The target is the SprT-like domain-containing protein of Rhizobium rosettiformans.

Target sequence, possibly a single domain: MSETKRKQRKKNADKVRWLDQGWQPVFIGFCPSQKAWDREMKRLGITPPEPYPTTAGRMTTFDYKGSKTVCLVTIQDGCEKEHSLSEIIGLIVHEAMHVWQRILLDIGEHDGASMELEAYAMQQIVMMLMNAFEETRGLPKA

Starting nanobody, numbered sequentially along the chain: EVQLVESGGGLVQAGGSLRLSCVASGITLEGSMLAWYRQPPGNERDWVATIYEKSALYADSVKGRFTVSRDNAKNTLYLQMNSLEPEDTATYYCWDTKASIWGQGTLVTVSS

Here is the predicted structure of the unmutated complex.
Amino acid sequence: MSETKRKQRKKNADKVRWLDQGWQPVFIGFCPSQKAWDREMKRLGITPPEPYPTTAGRMTTFDYKGSKTVCLVTIQDGCEKEHSLSEIIGLIVHEAMHVWQRILLDIGEHDGASMELEAYAMQQIVMMLMNAFEETRGLPKA
Amino acid sequence: EVQLVESGGGLVQAGGSLRLSCVASGITLEGSMLAWYRQPPGNERDWVATIYEKSALYADSVKGRFTVSRDNAKNTLYLQMNSLEPEDTATYYCWDTKASIWGQGTLVTVSS
């Protein structure tokens, strides 16, 4: 990995990486570091600030302007040095499912969505979280 | 150039109906996940409905009253709005996931 690419990842990790607003009624972000977390707690006005998660993976929800849900996904610091790519993907898929479950909860879908809509939604959430992870934390070496 | 153009808005009395259209150019809507949003005056944009293939999700506030559909041959997304209430007053926008863009919006005003 080049010096330039490593420096860019460090800059990318200073703030939450937001998934594009689109088909979903919640804000979804990947929070890659303690620094990004602290910045976001201030931006959201969370008092006292929610502690930065130290679990393997976590999806944490916040209220934004009284009506919108913010879903922040975290993956444990240093995880990419200790785990295989497939293990990282598994963590991302797990947290993506929690995002989807929160979307369904927020819109009152007790019976769930159709199978194809759910599959496509999960595909989109997972792809965007994996991209955000790579851009901020990199991927495990093969 | 990729564009989404909403139309069909207007003034309607409570209990009335409107059908909104969103015509795409420069991109094919078939195979996309598509959405309608609305922005009430002085408020943030709110999600209304999402459609993929034949399946749709609706916000609780519009379930049973609104129906989203599409016509792939016309490259057009529709929102049929029935039993309109004053709270439905908003500018309505469509969204296409492939293009990641919004339309210009069409104003719906529901009078009591």

Nothing here comes from a binding experiment; every structure and every effect is a prediction.

## Round 1: S55G

Quick sanity check on S55G in the binder's CDR2: predicted gain, loss, or wash?

Result: A large predicted loss, so the starting design remains the parent. S55 hydrogen-bonds to S114 in a target loop and rests against L117 in a target helix. Glycine removes the side chain and loosens the backbone. The variant finds no reliable binding pose, so there are no new contacts to show which change matters.

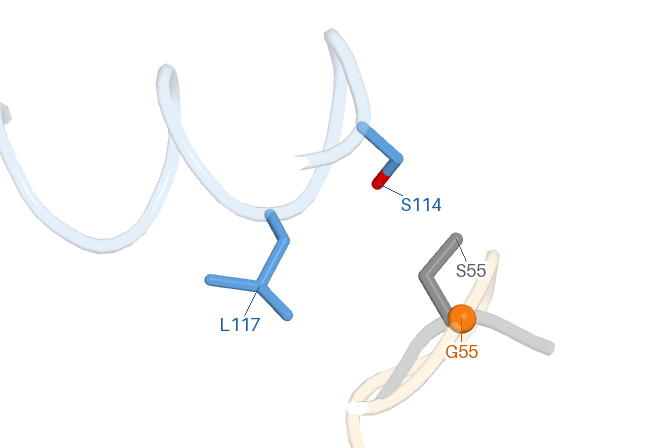
S55G overlaid on the parent's pose beside target S114 and L117, with the old side chain gray, the new residue orange and the target's residues blue. Dashes in these pictures mark polar contacts in a single prediction; the text goes by what most predictions agree on, which may be fewer bonds.

## Round 2: W95H

Would the W95H variant be expected to outcompete the parent for the target?

Result: No, it would plausibly lose by a wide margin, and the swap is dropped. W95, in the binder's CDR3, lies against the target's loop residues Q21 and G22. With histidine, the model cannot place the binder confidently. A smaller, more polar ring probably covers this stretch less well than tryptophan's broad face.

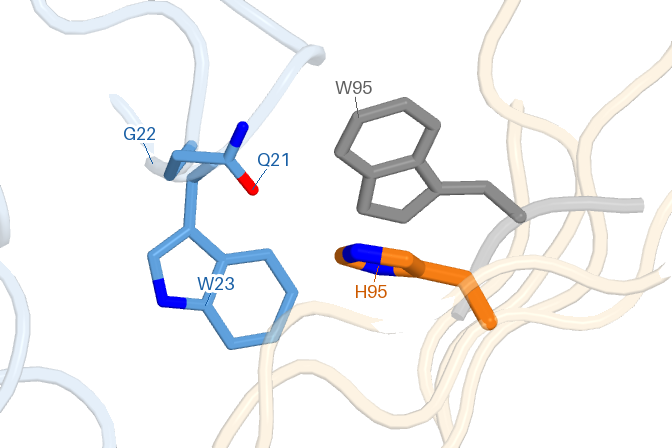
W95H with target Q21, G22 and W23.

## Round 3: E53H

How does E53H affect the computed favourability of binding?

Result: It goes down sharply, and the parent keeps E53. This CDR2 glutamate sits near the target's E116, so removing one of two neighbouring negative charges might seem helpful. Yet the histidine variant has no dependable pose. The parent's contacts do not explain the loss.

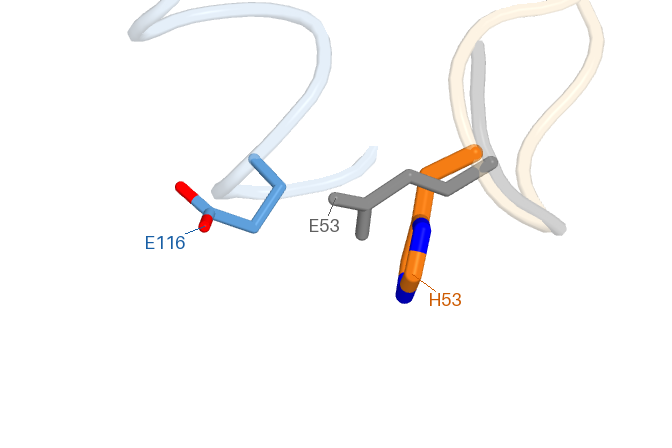
E53H overlaid on the parent's pose near target E116.

## Round 4: Y52P

Does Y52P improve predicted recognition of the target?

Result: No, predicted recognition worsens, and Y52 stays. This CDR2 tyrosine lies across E116, L117 and Y120 on a target helix. Proline cannot span that surface and also constrains the binder's backbone. Either effect could account for the variant's uncertain placement.

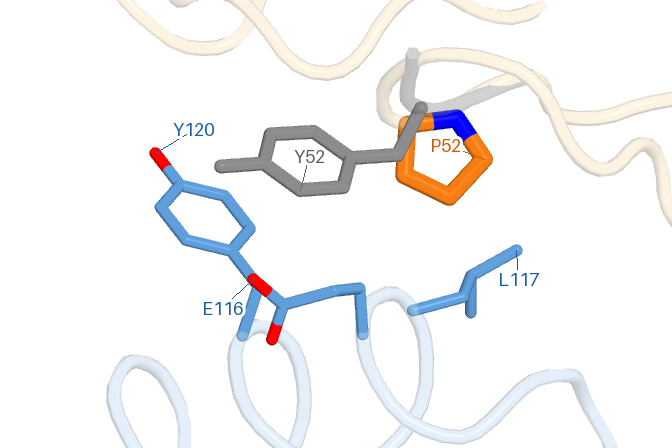
Y52P overlaid on the parent's pose against target E116, L117 and Y120.

## Round 5: T50S

Is T50S likely to strengthen binding?

Result: No, it is predicted to be about neutral, and the parent is unchanged. T50, in CDR2, hydrogen-bonds to the backbone of the target's W23 and also packs against that residue. Serine retains the hydroxyl and both interactions, although the binder's L57 loses contact with target E109. Threonine's extra methyl group appears to contribute little here.

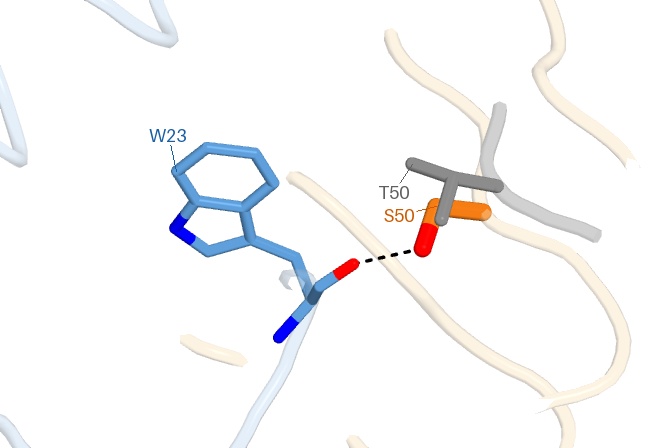
T50S beside target W23.

## Round 6: S55Y and W95H

Taken together, are S55Y and W95H a predicted gain, loss, or wash?

Result: A large predicted loss, and neither swap is kept. One puts a bulky ring where the binder's serine meets target S114 and L117, and the other shrinks the ring covering target Q21 and G22. No trustworthy pose emerges. W95H already fares very badly alone, so this round cannot tell us whether position 55 tolerates tyrosine.

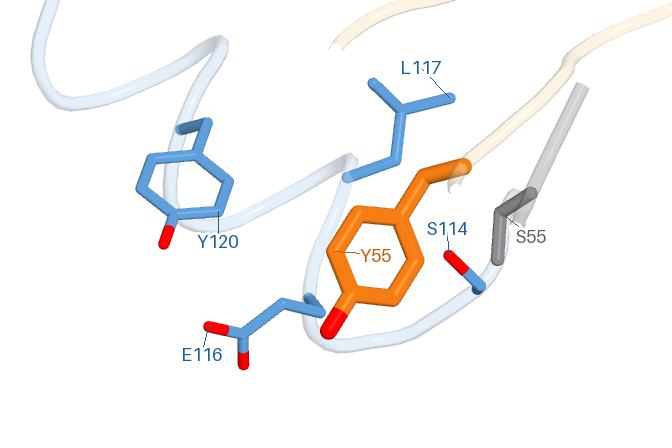
S55Y with target S114, E116, L117 and Y120.

## Round 7: Y52K

Would the Y52K variant be expected to beat the parent in a contest for the target?

Result: No, it would plausibly fall far behind, so it is discarded. A lysine could in principle pair with the target's E116, but the model settles on no convincing complex. The binder's Y52 also covers target L117 and Y120, and a slender, charged chain is probably a poor substitute for a ring on that surface.

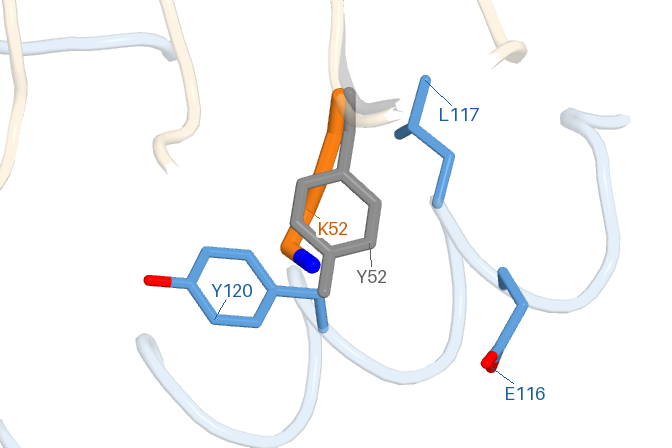
Y52K overlaid on the parent's pose against target E116, L117 and Y120.

## Round 8: Y52Q

What does Y52Q do to the computed favourability of binding?

Result: It goes down, though less than with lysine, and the parent stands. Glutamine is uncharged and lacks proline's backbone restriction, yet it too leaves the pose unresolved. All three replacements remove the aromatic ring, which suggests that its contact with target E116, L117 and Y120 is what the binder misses.

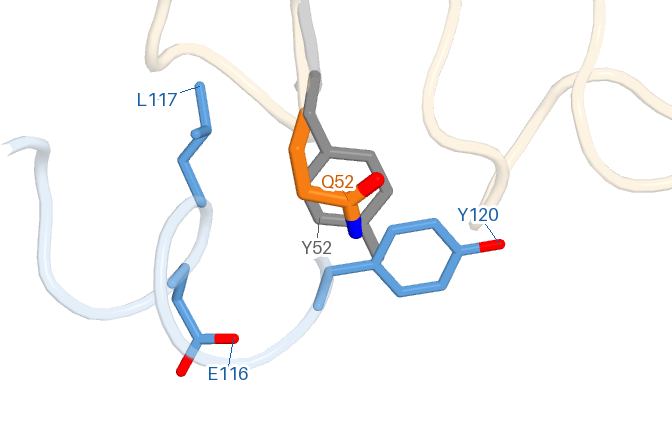
Y52Q with target E116, L117 and Y120.

## Round 9: T50V and S100Q

Do T50V and S100Q together improve predicted recognition of the target?

Result: Yes, predicted recognition improves, and this variant becomes the parent. In CDR2, valine gives up threonine's hydrogen bond to the target's W23 backbone but still packs against W23. In CDR3, the binder's S100 only grazes target D20, whereas the longer Q100 leans on target Q21 and hydrogen-bonds to its backbone.

Nearby contacts shift as well. The binder's framework residue Y37 loses its packing on G22 and its hydrogen bonds to the G22 and Q24 backbone, and bonds to the W23 backbone instead. Binder W47 and L57 also gain packing against W23. The interface seems to gather around this tryptophan, but neither swap is tested alone, so the credit belongs to the pair.

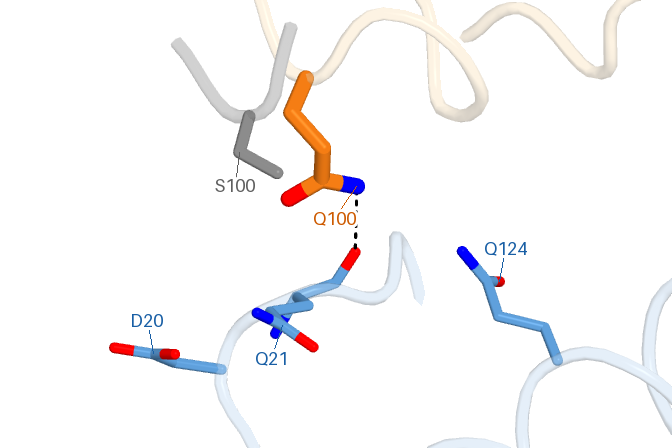
S100Q with target D20, Q21 and Q124.

## Round 10: V50T and E53G

Are V50T and E53G together likely to strengthen binding?

Result: No, they are predicted to weaken it greatly, and the parent keeps V50 and E53. The first swap restores a hydroxyl beside the target's W23. The second removes a side chain that now scarcely reaches target E116. The variant cannot be placed with confidence. Threonine supports a pose in the starting design and E53H does not, which casts suspicion on E53G, but the two effects cannot be separated.

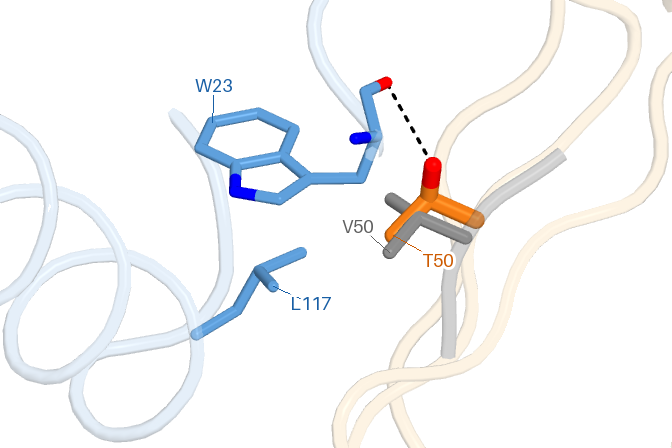
V50T with target W23 and L117.

## Round 11: S55A

A quick check on S55A: does the prediction show a gain, a loss, or a wash?

Result: A predicted wash, so the parent retains S55. Alanine keeps the contact with the target's L117 and forfeits the hydrogen bond to target S114. That bond seems to be worth little in this parent, perhaps because water can satisfy the same polar groups.

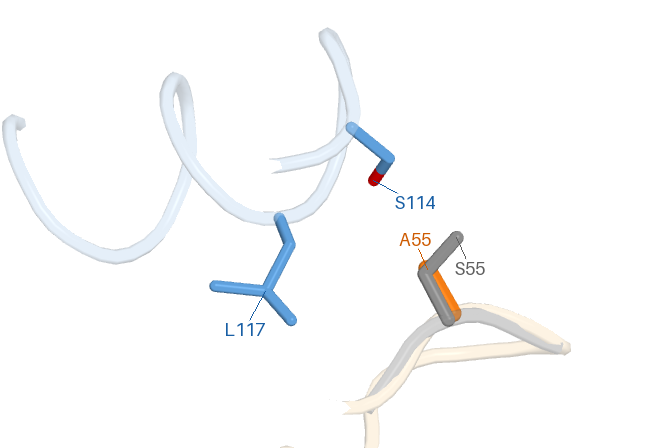
S55A beside target S114 and L117.

## Round 12: T97Q

Would the T97Q variant be expected to outcompete the parent?

Result: Yes, plausibly it would, and it becomes the new parent. T97, in CDR3, simply rests against the target's W23. Glutamine lies against target G22 instead and hydrogen-bonds to the W23 backbone. Its longer reach and amide group probably suit a loop with accessible backbone atoms. The predicted gain comes even though the binder's E53 moves back near the like charge of target E116.

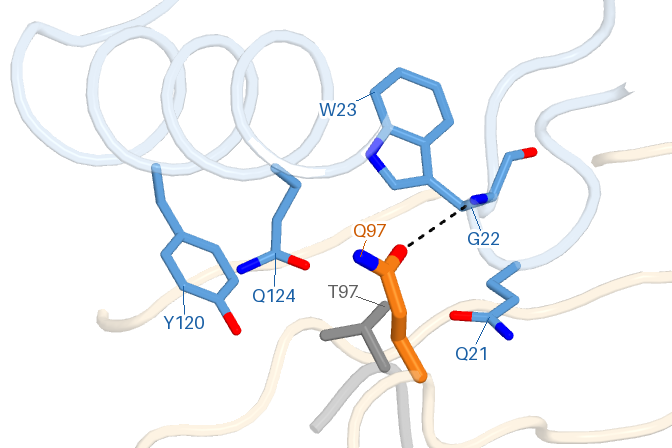
T97Q with target Q21, G22, W23, Y120 and Q124.

## Round 13: A56F

How is the computed favourability of binding affected by A56F?

Result: It drops steeply, and the swap is rejected. A56, in CDR2, makes only glancing contact with the target's L117. Phenylalanine, for all its size, merely brushes L117 and S114. The ring earns no substantial packing and may disturb the binder's loop, although the contacts alone do not account for so large a loss.

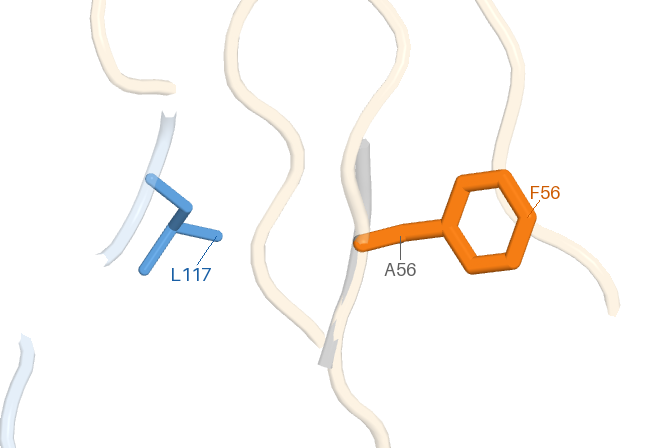
A56F near target L117.

## Round 14: V50L

Does V50L give better predicted recognition of the target?

Result: No, predicted recognition is much worse, and V50 stays. Leucine keeps valine's contact with the target's W23 and also reaches target L117, but the binder's L57 loses its packing against target W100. Serine, threonine and valine all fit at position 50, so the longer leucine may crowd the site and displace its neighbours. An added hydrophobic contact is not necessarily a net gain.

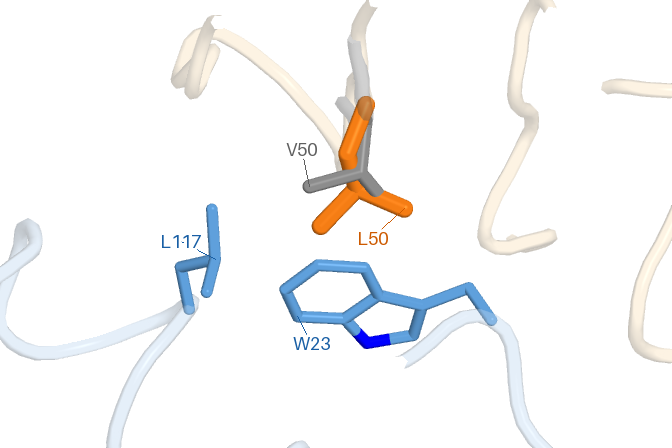
V50L with target W23 and L117.

## Round 15: S55G

Is S55G likely to strengthen binding in the current parent?

Result: Yes, it is predicted to, and the swap is carried forward. Serine's hydrogen bond to target S114 and its packing on L117 give way to faint contact with both, while the binder's E53 now packs against target E116. Alanine brings no gain in round 11, so glycine's backbone freedom may be what lets CDR2 settle differently.

The same swap is a large predicted loss in round 1. The parent has since acquired V50, Q97 and Q100, which may hold the binder in place well enough for a more flexible loop to become useful. A swap's effect can depend on the sequence around it.

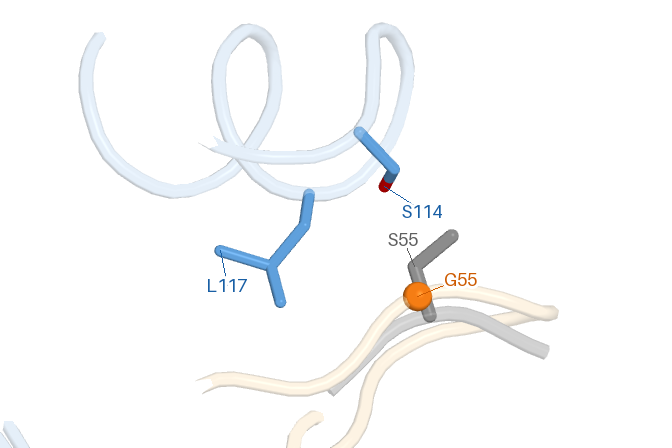
S55G beside target S114 and L117.

## Round 16: Y52R

Is Y52R a predicted gain, loss, or wash?

Result: A large predicted loss, and the parent keeps Y52. Arginine offers a flat end group and a charge opposite to that of target E116, yet the variant has no credible pose. As with proline, lysine and glutamine, the likely cost is the loss of the ring that spans target E116, L117 and Y120.

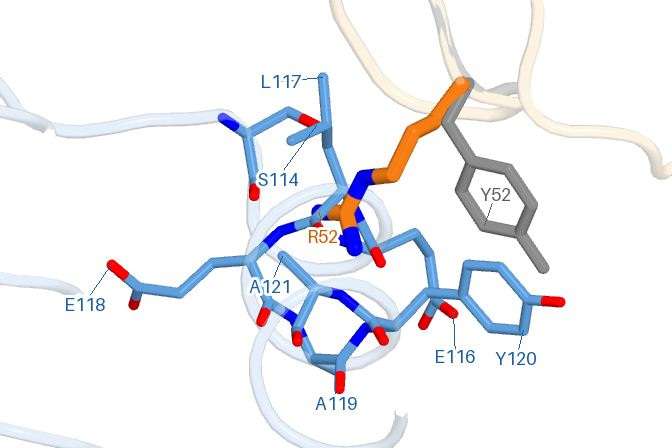
Y52R overlaid on the parent's pose, with target residues including E116, L117 and Y120.

## The resulting design

The best design is the round 15 variant, which carries T50V, S55G, T97Q and S100Q. It is predicted to bind far better than the starting nanobody, and its interface is modelled with confidence.

Final sequence: EVQLVESGGGLVQAGGSLRLSCVASGITLEGSMLAWYRQPPGNERDWVAVIYEKGALYADSVKGRFTVSRDNAKNTLYLQMNSLEPEDTATYYCWDQKAQIWGQGTLVTVSS

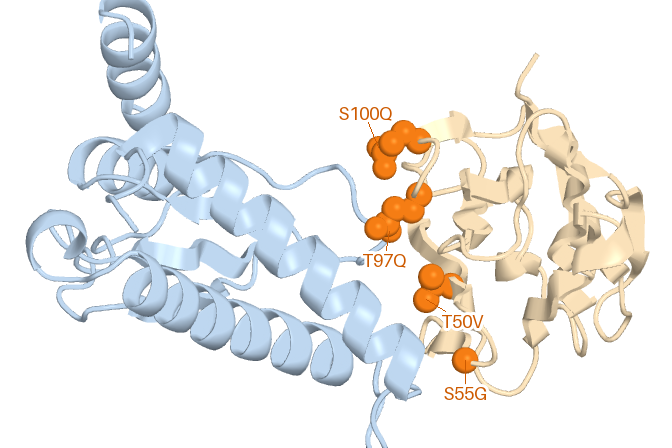
The whole final complex, with the target pale blue, the binder pale orange and the side chains that differ from the start as orange spheres.

## What this target wants

The predictions favor a binder that surrounds the target's W23 and engages the loop from Q21 to W23. Binder M33, W47, V50, L57 and W95 all pack against W23, while Y37 and Q97 hydrogen-bond to its backbone and Q100 bonds to that of Q21. The preferred choices are a broad aromatic ring at 95, glutamine at 97, and a compact valine at 50 together with glutamine at 100.

Along the target helix bearing E116, L117 and Y120, the predictions favor tyrosine at binder position 52, glutamate at 53 despite its charge, and a small residue at 56. Glycine at 55 is favored only in the design that already has the other three swaps.

Other modelled contacts are never varied, so their preferences are untested. Binder M33 also covers target L117, Y120 and A121, and L57 reaches target W100, I107, E109, A113 and L117. The framework contributes through W47, against target P25 and I107, and through K63, which forms a salt bridge with target E109 and hydrogen-bonds to the backbone of I107 and G108.

The predictions argue against histidine at binder positions 53 or 95, extra bulk at 50 or 56, and giving up the ring at 52, even for a positive charge that could complement the target's E116.